Mutating a nanobody against an electron transfer flavoprotein alpha subunit

The target is a betaproteobacterial electron transfer flavoprotein subunit alpha/FixB family protein, possibly a single domain of it: MKHILVIAKHNQAEALRVAAGLTLLNDAVRVIVPGPLAQTPAVTEQTEVLDFAEVPCEELADAPAPAAVIATAILESQVLYVI

The starting binder is a 126-residue nanobody (VHH): QVQLQESGGGLVAAGGSLRLSCAASGNVSGINLMGWYRQAPGKERELVASISSRGTTIYADSVKGRFTISRDNAKNTVYLAMASLKPEDTAVYYCAAFARVPYGGRRGYLKLEGYWGQGTQVTVSS

On the target, the site spans a helical face from A68 to E76, the strand and loop from C57 to A65, and an acidic stretch around E48 and D51. Numbering runs sequentially along each chain, without an antibody scheme. All structures and outcomes here are model predictions, and experiments could disagree. Each design is made from, and compared with, the best so far, which I call the working design.

1. Bearing I58G, the binder is predicted to bind far less strongly. In CDR2, I58 rests against A71, T72 and L75 of the target helix. The variant has no reliable pose, but removing the side chain presumably leaves this largely nonpolar patch uncovered.

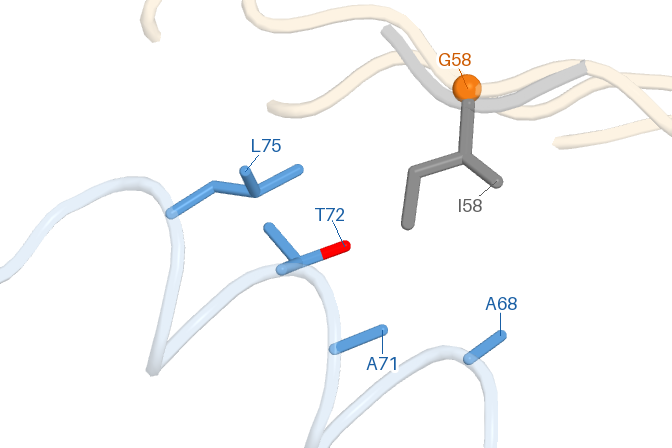
I58G laid onto the earlier pose near target A68, A71, T72 and L75, with the old side chain gray, the new one orange and target residues blue. These views use one predicted model apiece and draw its polar contacts as dashes; a bond that most other predictions lack is treated as absent in the text.

2. The next mutation is T56K, and the predicted outcome is a steep decline. T56 in CDR2 nestles against target T72, L75 and E76 and hydrogen-bonds to E76. Lysine might seem a natural partner for glutamate, yet no dependable pose emerges. Its long chain probably cannot reproduce threonine's compact fit.

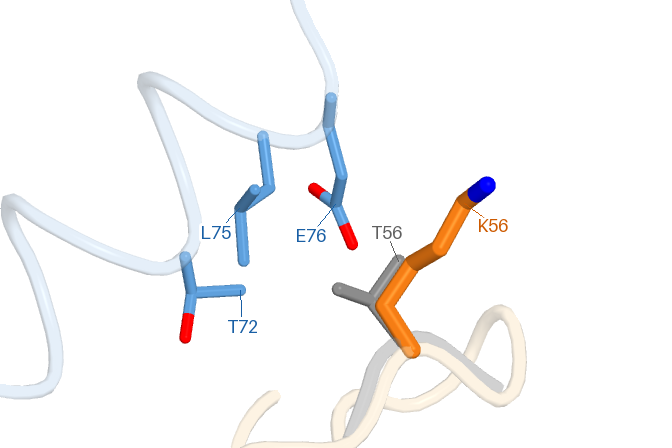
T56K overlaid on the earlier pose, with target T72, L75 and E76.

3. For the S52D variant, computed binding strength shrinks sharply. S52, also in CDR2, hydrogen-bonds to target E76. The variant cannot be placed with confidence, and the likely cause is that aspartate replaces a hydrogen-bond donor with a negative charge facing another.

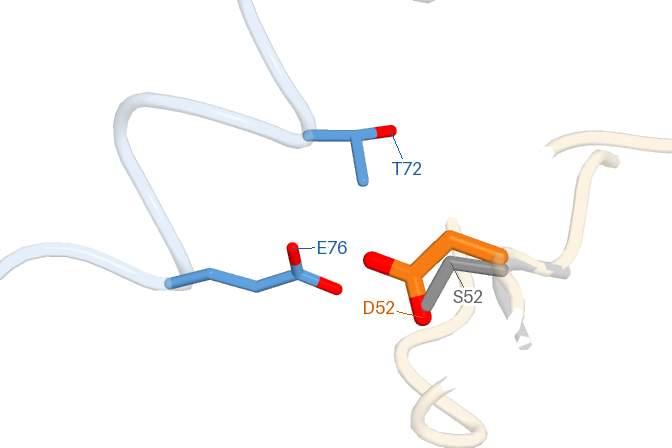
S52D on the earlier pose, beside target T72 and E76.

4. Set against the working design, L33K underperforms badly in the prediction. The CDR1 leucine covers target A68, V69 and T72, while the lysine variant has no trustworthy pose. Burying a charge on these uncharged residues is probably costly.

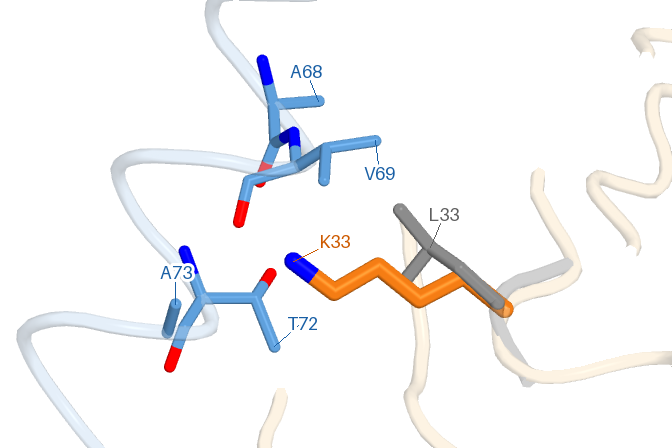
L33K superimposed on the earlier pose, with target A68, V69, T72 and A73.

5. Here F98L is examined, and modelled binding is diminished. F98 in CDR3 lies against P64 and A65 of the target loop. The variant's pose is uncertain, but leucine may lack the flat ring that suits a proline. The starting sequence is still the working design.

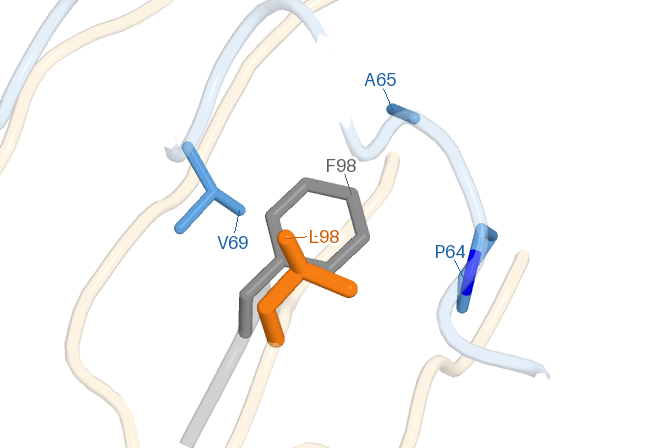
F98L with target P64, A65 and V69.

6. Introducing L110F improves the predicted affinity. Both residues at this CDR3 position pair their backbone with target C57 and E59 and lean on E58. Elsewhere, binder R106 gains contact with target T47 but loses its salt bridge to E48, and binder L112 loses touch with target A63. These shifts don't clearly explain the gain, though a ring may cover the strand better. L110F joins the working design.

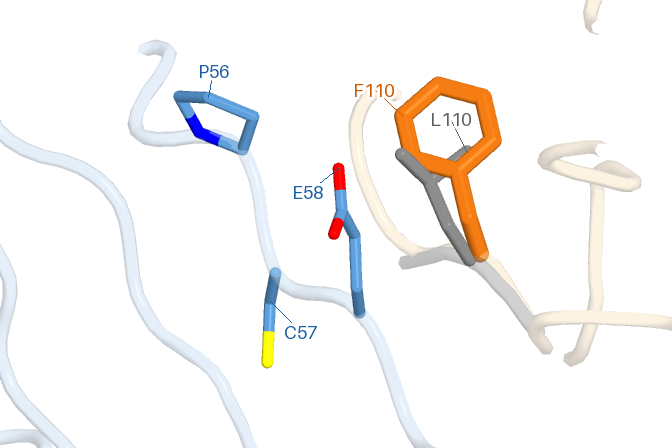
L110F with target P56, C57 and E58.

7. With S52Y, the binder is expected to bind much less strongly. Tyrosine keeps a hydroxyl, but carries it too far out to be a likely substitute in serine's bond to target E76. No credible pose is found, and the ring may simply crowd the helix.

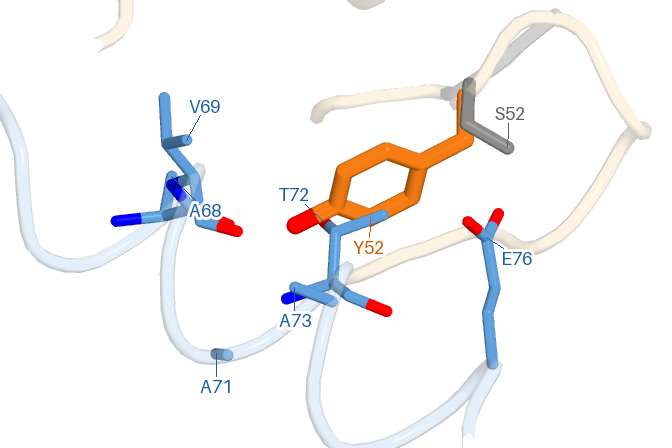
S52Y laid onto the earlier pose, with target A68, V69, A71, T72, A73 and E76.

8. The binder next receives S50R, and the computed result is a large decline. S50 in CDR2 only grazes target A68 and T72, and the arginine variant gives no convincing pose. Light contact need not mean spare room: a long, charged side chain probably doesn't fit here.

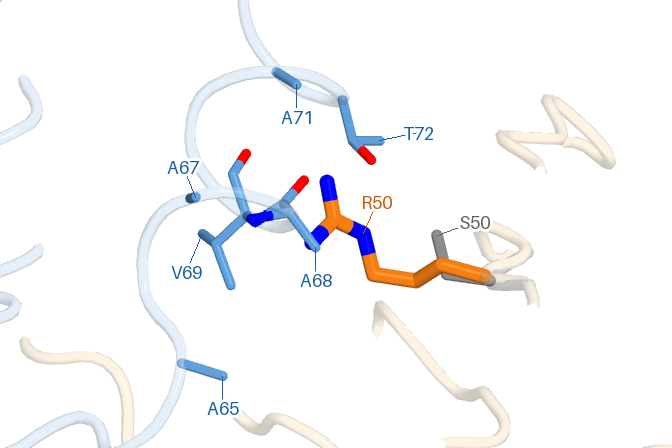
S50R overlaid on the earlier pose, with target A65, A67, A68, V69, A71 and T72.

9. For S52D, now in the L110F background, predicted binding again shrinks sharply. Serine's hydrogen bond to target E76 is given up and the pose is unresolved, consistent with the same charge repulsion as before.

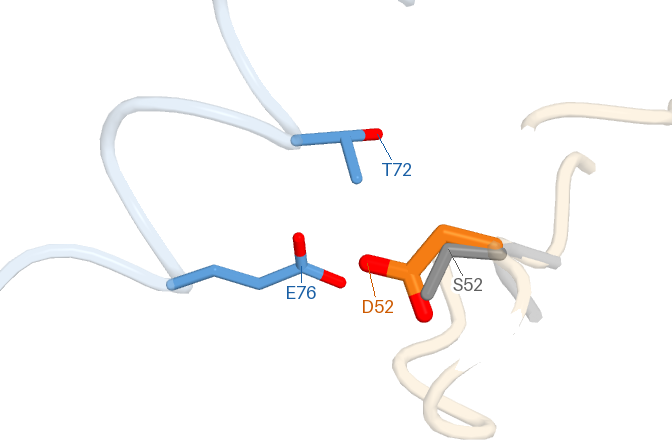
S52D on the earlier pose, next to target T72 and E76.

10. F98Y outperforms the working design in the prediction. In this background F98 touches target P64 and V69. Tyrosine keeps both contacts and adds hydrogen bonds to the backbone of P64 and A65. Binder Y37 also bonds to the A65 backbone, binder L47 meets target A68, and binder L112 regains target A63. The hydroxyl likely helps by anchoring the loop while the ring stays in place. F98Y is carried forward.

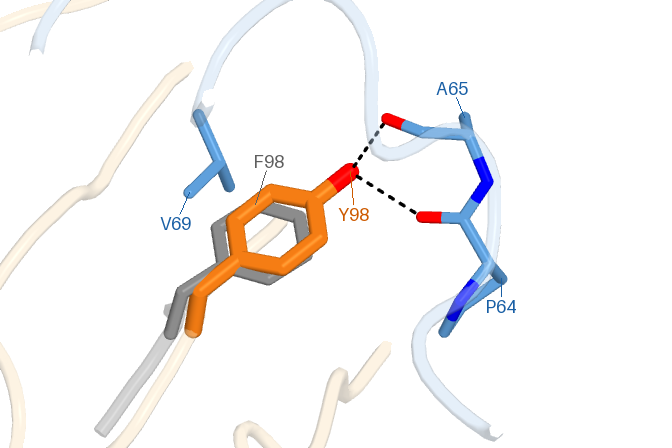
F98Y with target P64, A65 and V69.

11. Next comes G108Y, which greatly enhances modelled binding. G108 in CDR3 makes a backbone hydrogen bond with target C57. Tyrosine keeps it, bonds through its backbone to target D51 and lays its side chain against E54. The added surface, and perhaps a stiffer loop, could account for the gain. The working design is now F98Y+G108Y+L110F.

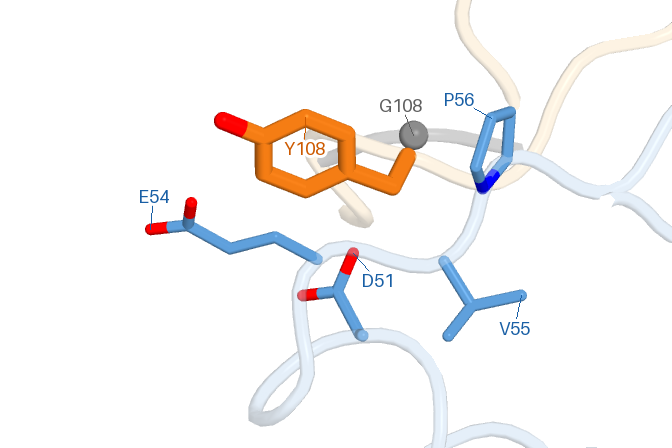
G108Y with target D51, E54, V55 and P56.

12. Introduced into this binder, T56G compromises the predicted affinity. Threonine's contacts with target T72, L75 and E76, including the hydrogen bond, vanish, and glycine makes no lasting contact. Binder F110 and L112 also lose their hold on target E58 and A63, respectively. Together with T56K, this suggests the position needs a compact side chain that can both pack and hydrogen-bond.

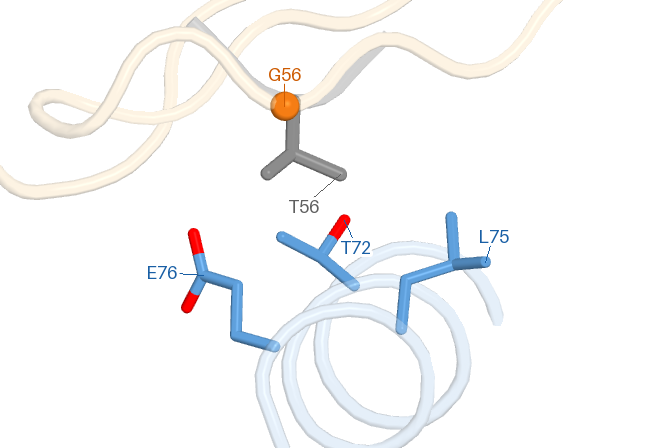
T56G with target T72, L75 and E76.

13. Bearing R54K, the binder has about the same predicted strength. By now this CDR2 arginine only brushes target E76, and lysine does likewise. Swapping one positive side chain for another at the rim seems to matter little, and R54 stays.

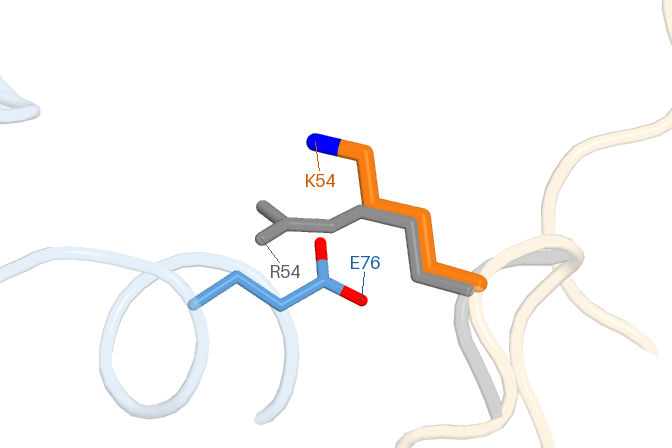
R54K with target E76.

14. The mutation I58Y brings a steep decline in computed binding. Tyrosine still touches target A71 and L75, as isoleucine does, and binder Y37 gains a hydrogen bond to the target's A68 backbone. However, binder F110 loses its contact with target E58, and binder L112 with target A63. The larger ring may nudge the whole binder out of position, although the contacts only partly explain so large a drop.

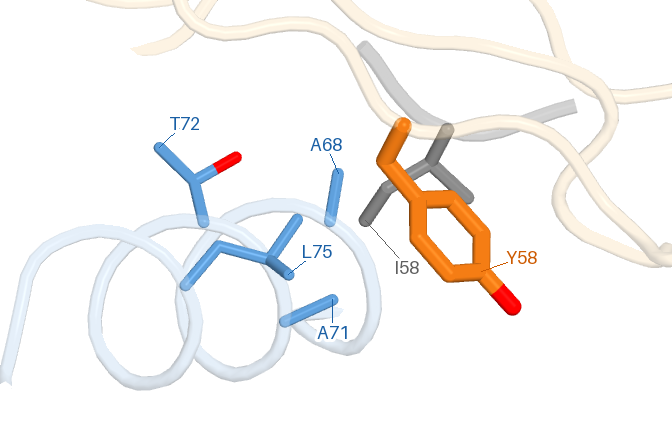
I58Y with target A68, A71, T72 and L75.

15. For the F110I variant, predicted binding strength shrinks. Isoleucine keeps the backbone bonds to target C57 and E59 and the contact with E58, and adds P56, while binder Y108 picks up target V55 and P56. But binder R107 loses its backbone bond to target D51, and binder Y109 no longer lies against target C57 and E59. Since leucine also trails phenylalanine, the ring may seat this stretch of CDR3 better than an aliphatic chain does. F110 stays.

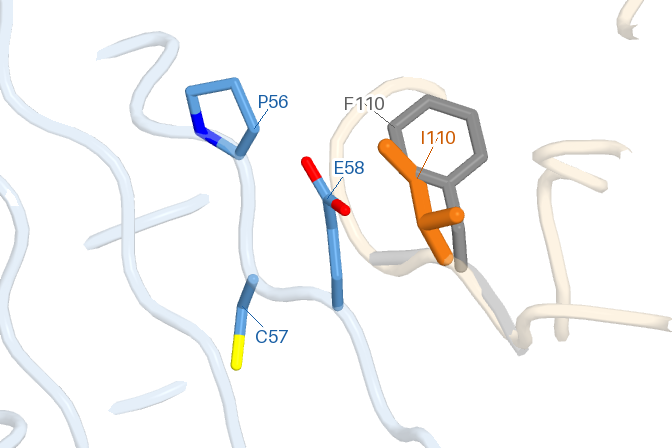
F110I with target P56, C57 and E58.

16. R100K roughly matches the working design in predicted binding. R100 in CDR3 forms a salt bridge with target E58 but also sits near the like-charged target R30. Lysine hardly reaches E58, so lost attraction and eased repulsion may cancel. R100 is kept.

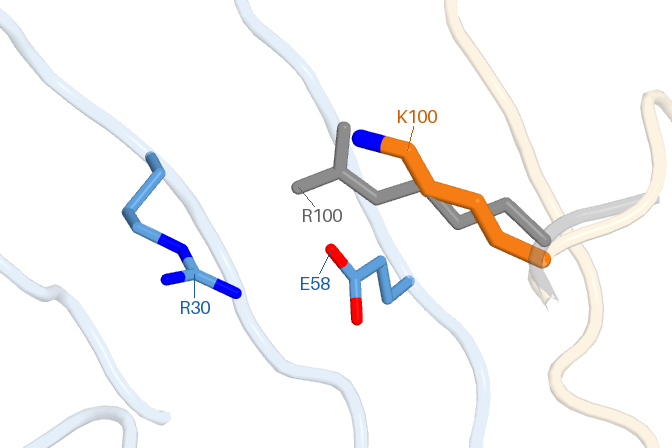
R100K with target R30 and E58.

The best design overall is F98Y+G108Y+L110F, with a confidently modelled interface and far stronger predicted binding than the start. Its sequence is: QVQLQESGGGLVAAGGSLRLSCAASGNVSGINLMGWYRQAPGKERELVASISSRGTTIYADSVKGRFTISRDNAKNTVYLAMASLKPEDTAVYYCAAYARVPYGGRRYYFKLEGYWGQGTQVTVSS

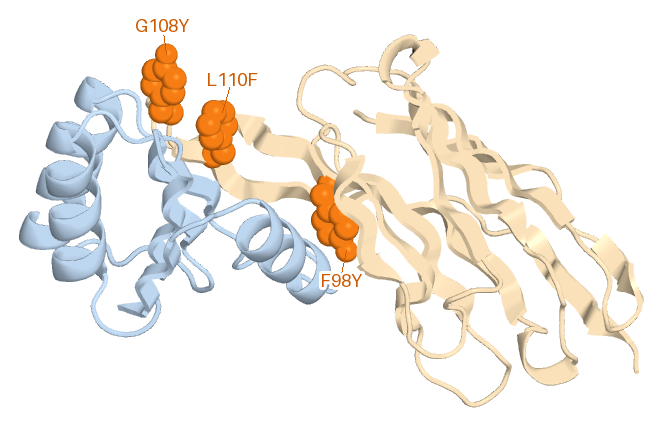
The whole final complex, with the target pale blue, the binder pale orange and the side chains that differ from the start as orange spheres.

Against the target helix, the predictions favor a close fit: medium aliphatic side chains at binder L33 and I58, small hydroxyl residues at S52 and T56 to bond with target E76, and serine over arginine at 50. Avoid adding charge or bulk on this face, and avoid trimming 56 or 58 to glycine.

In CDR3, they favor aromatics: Y98 to hydrogen-bond with the target's P64–A65 backbone, Y108 against target E54, and F110 over target E58, in preference to the aliphatic residues tried at 98 and 110. Backbone pairing of binder 108, 110 and 112 with target C57 and E59 looks worth preserving. The salt bridges from binder R106 and K111 to target E48 and D62 are untested, while arginine and lysine are predicted to serve about equally at binder 54 and 100.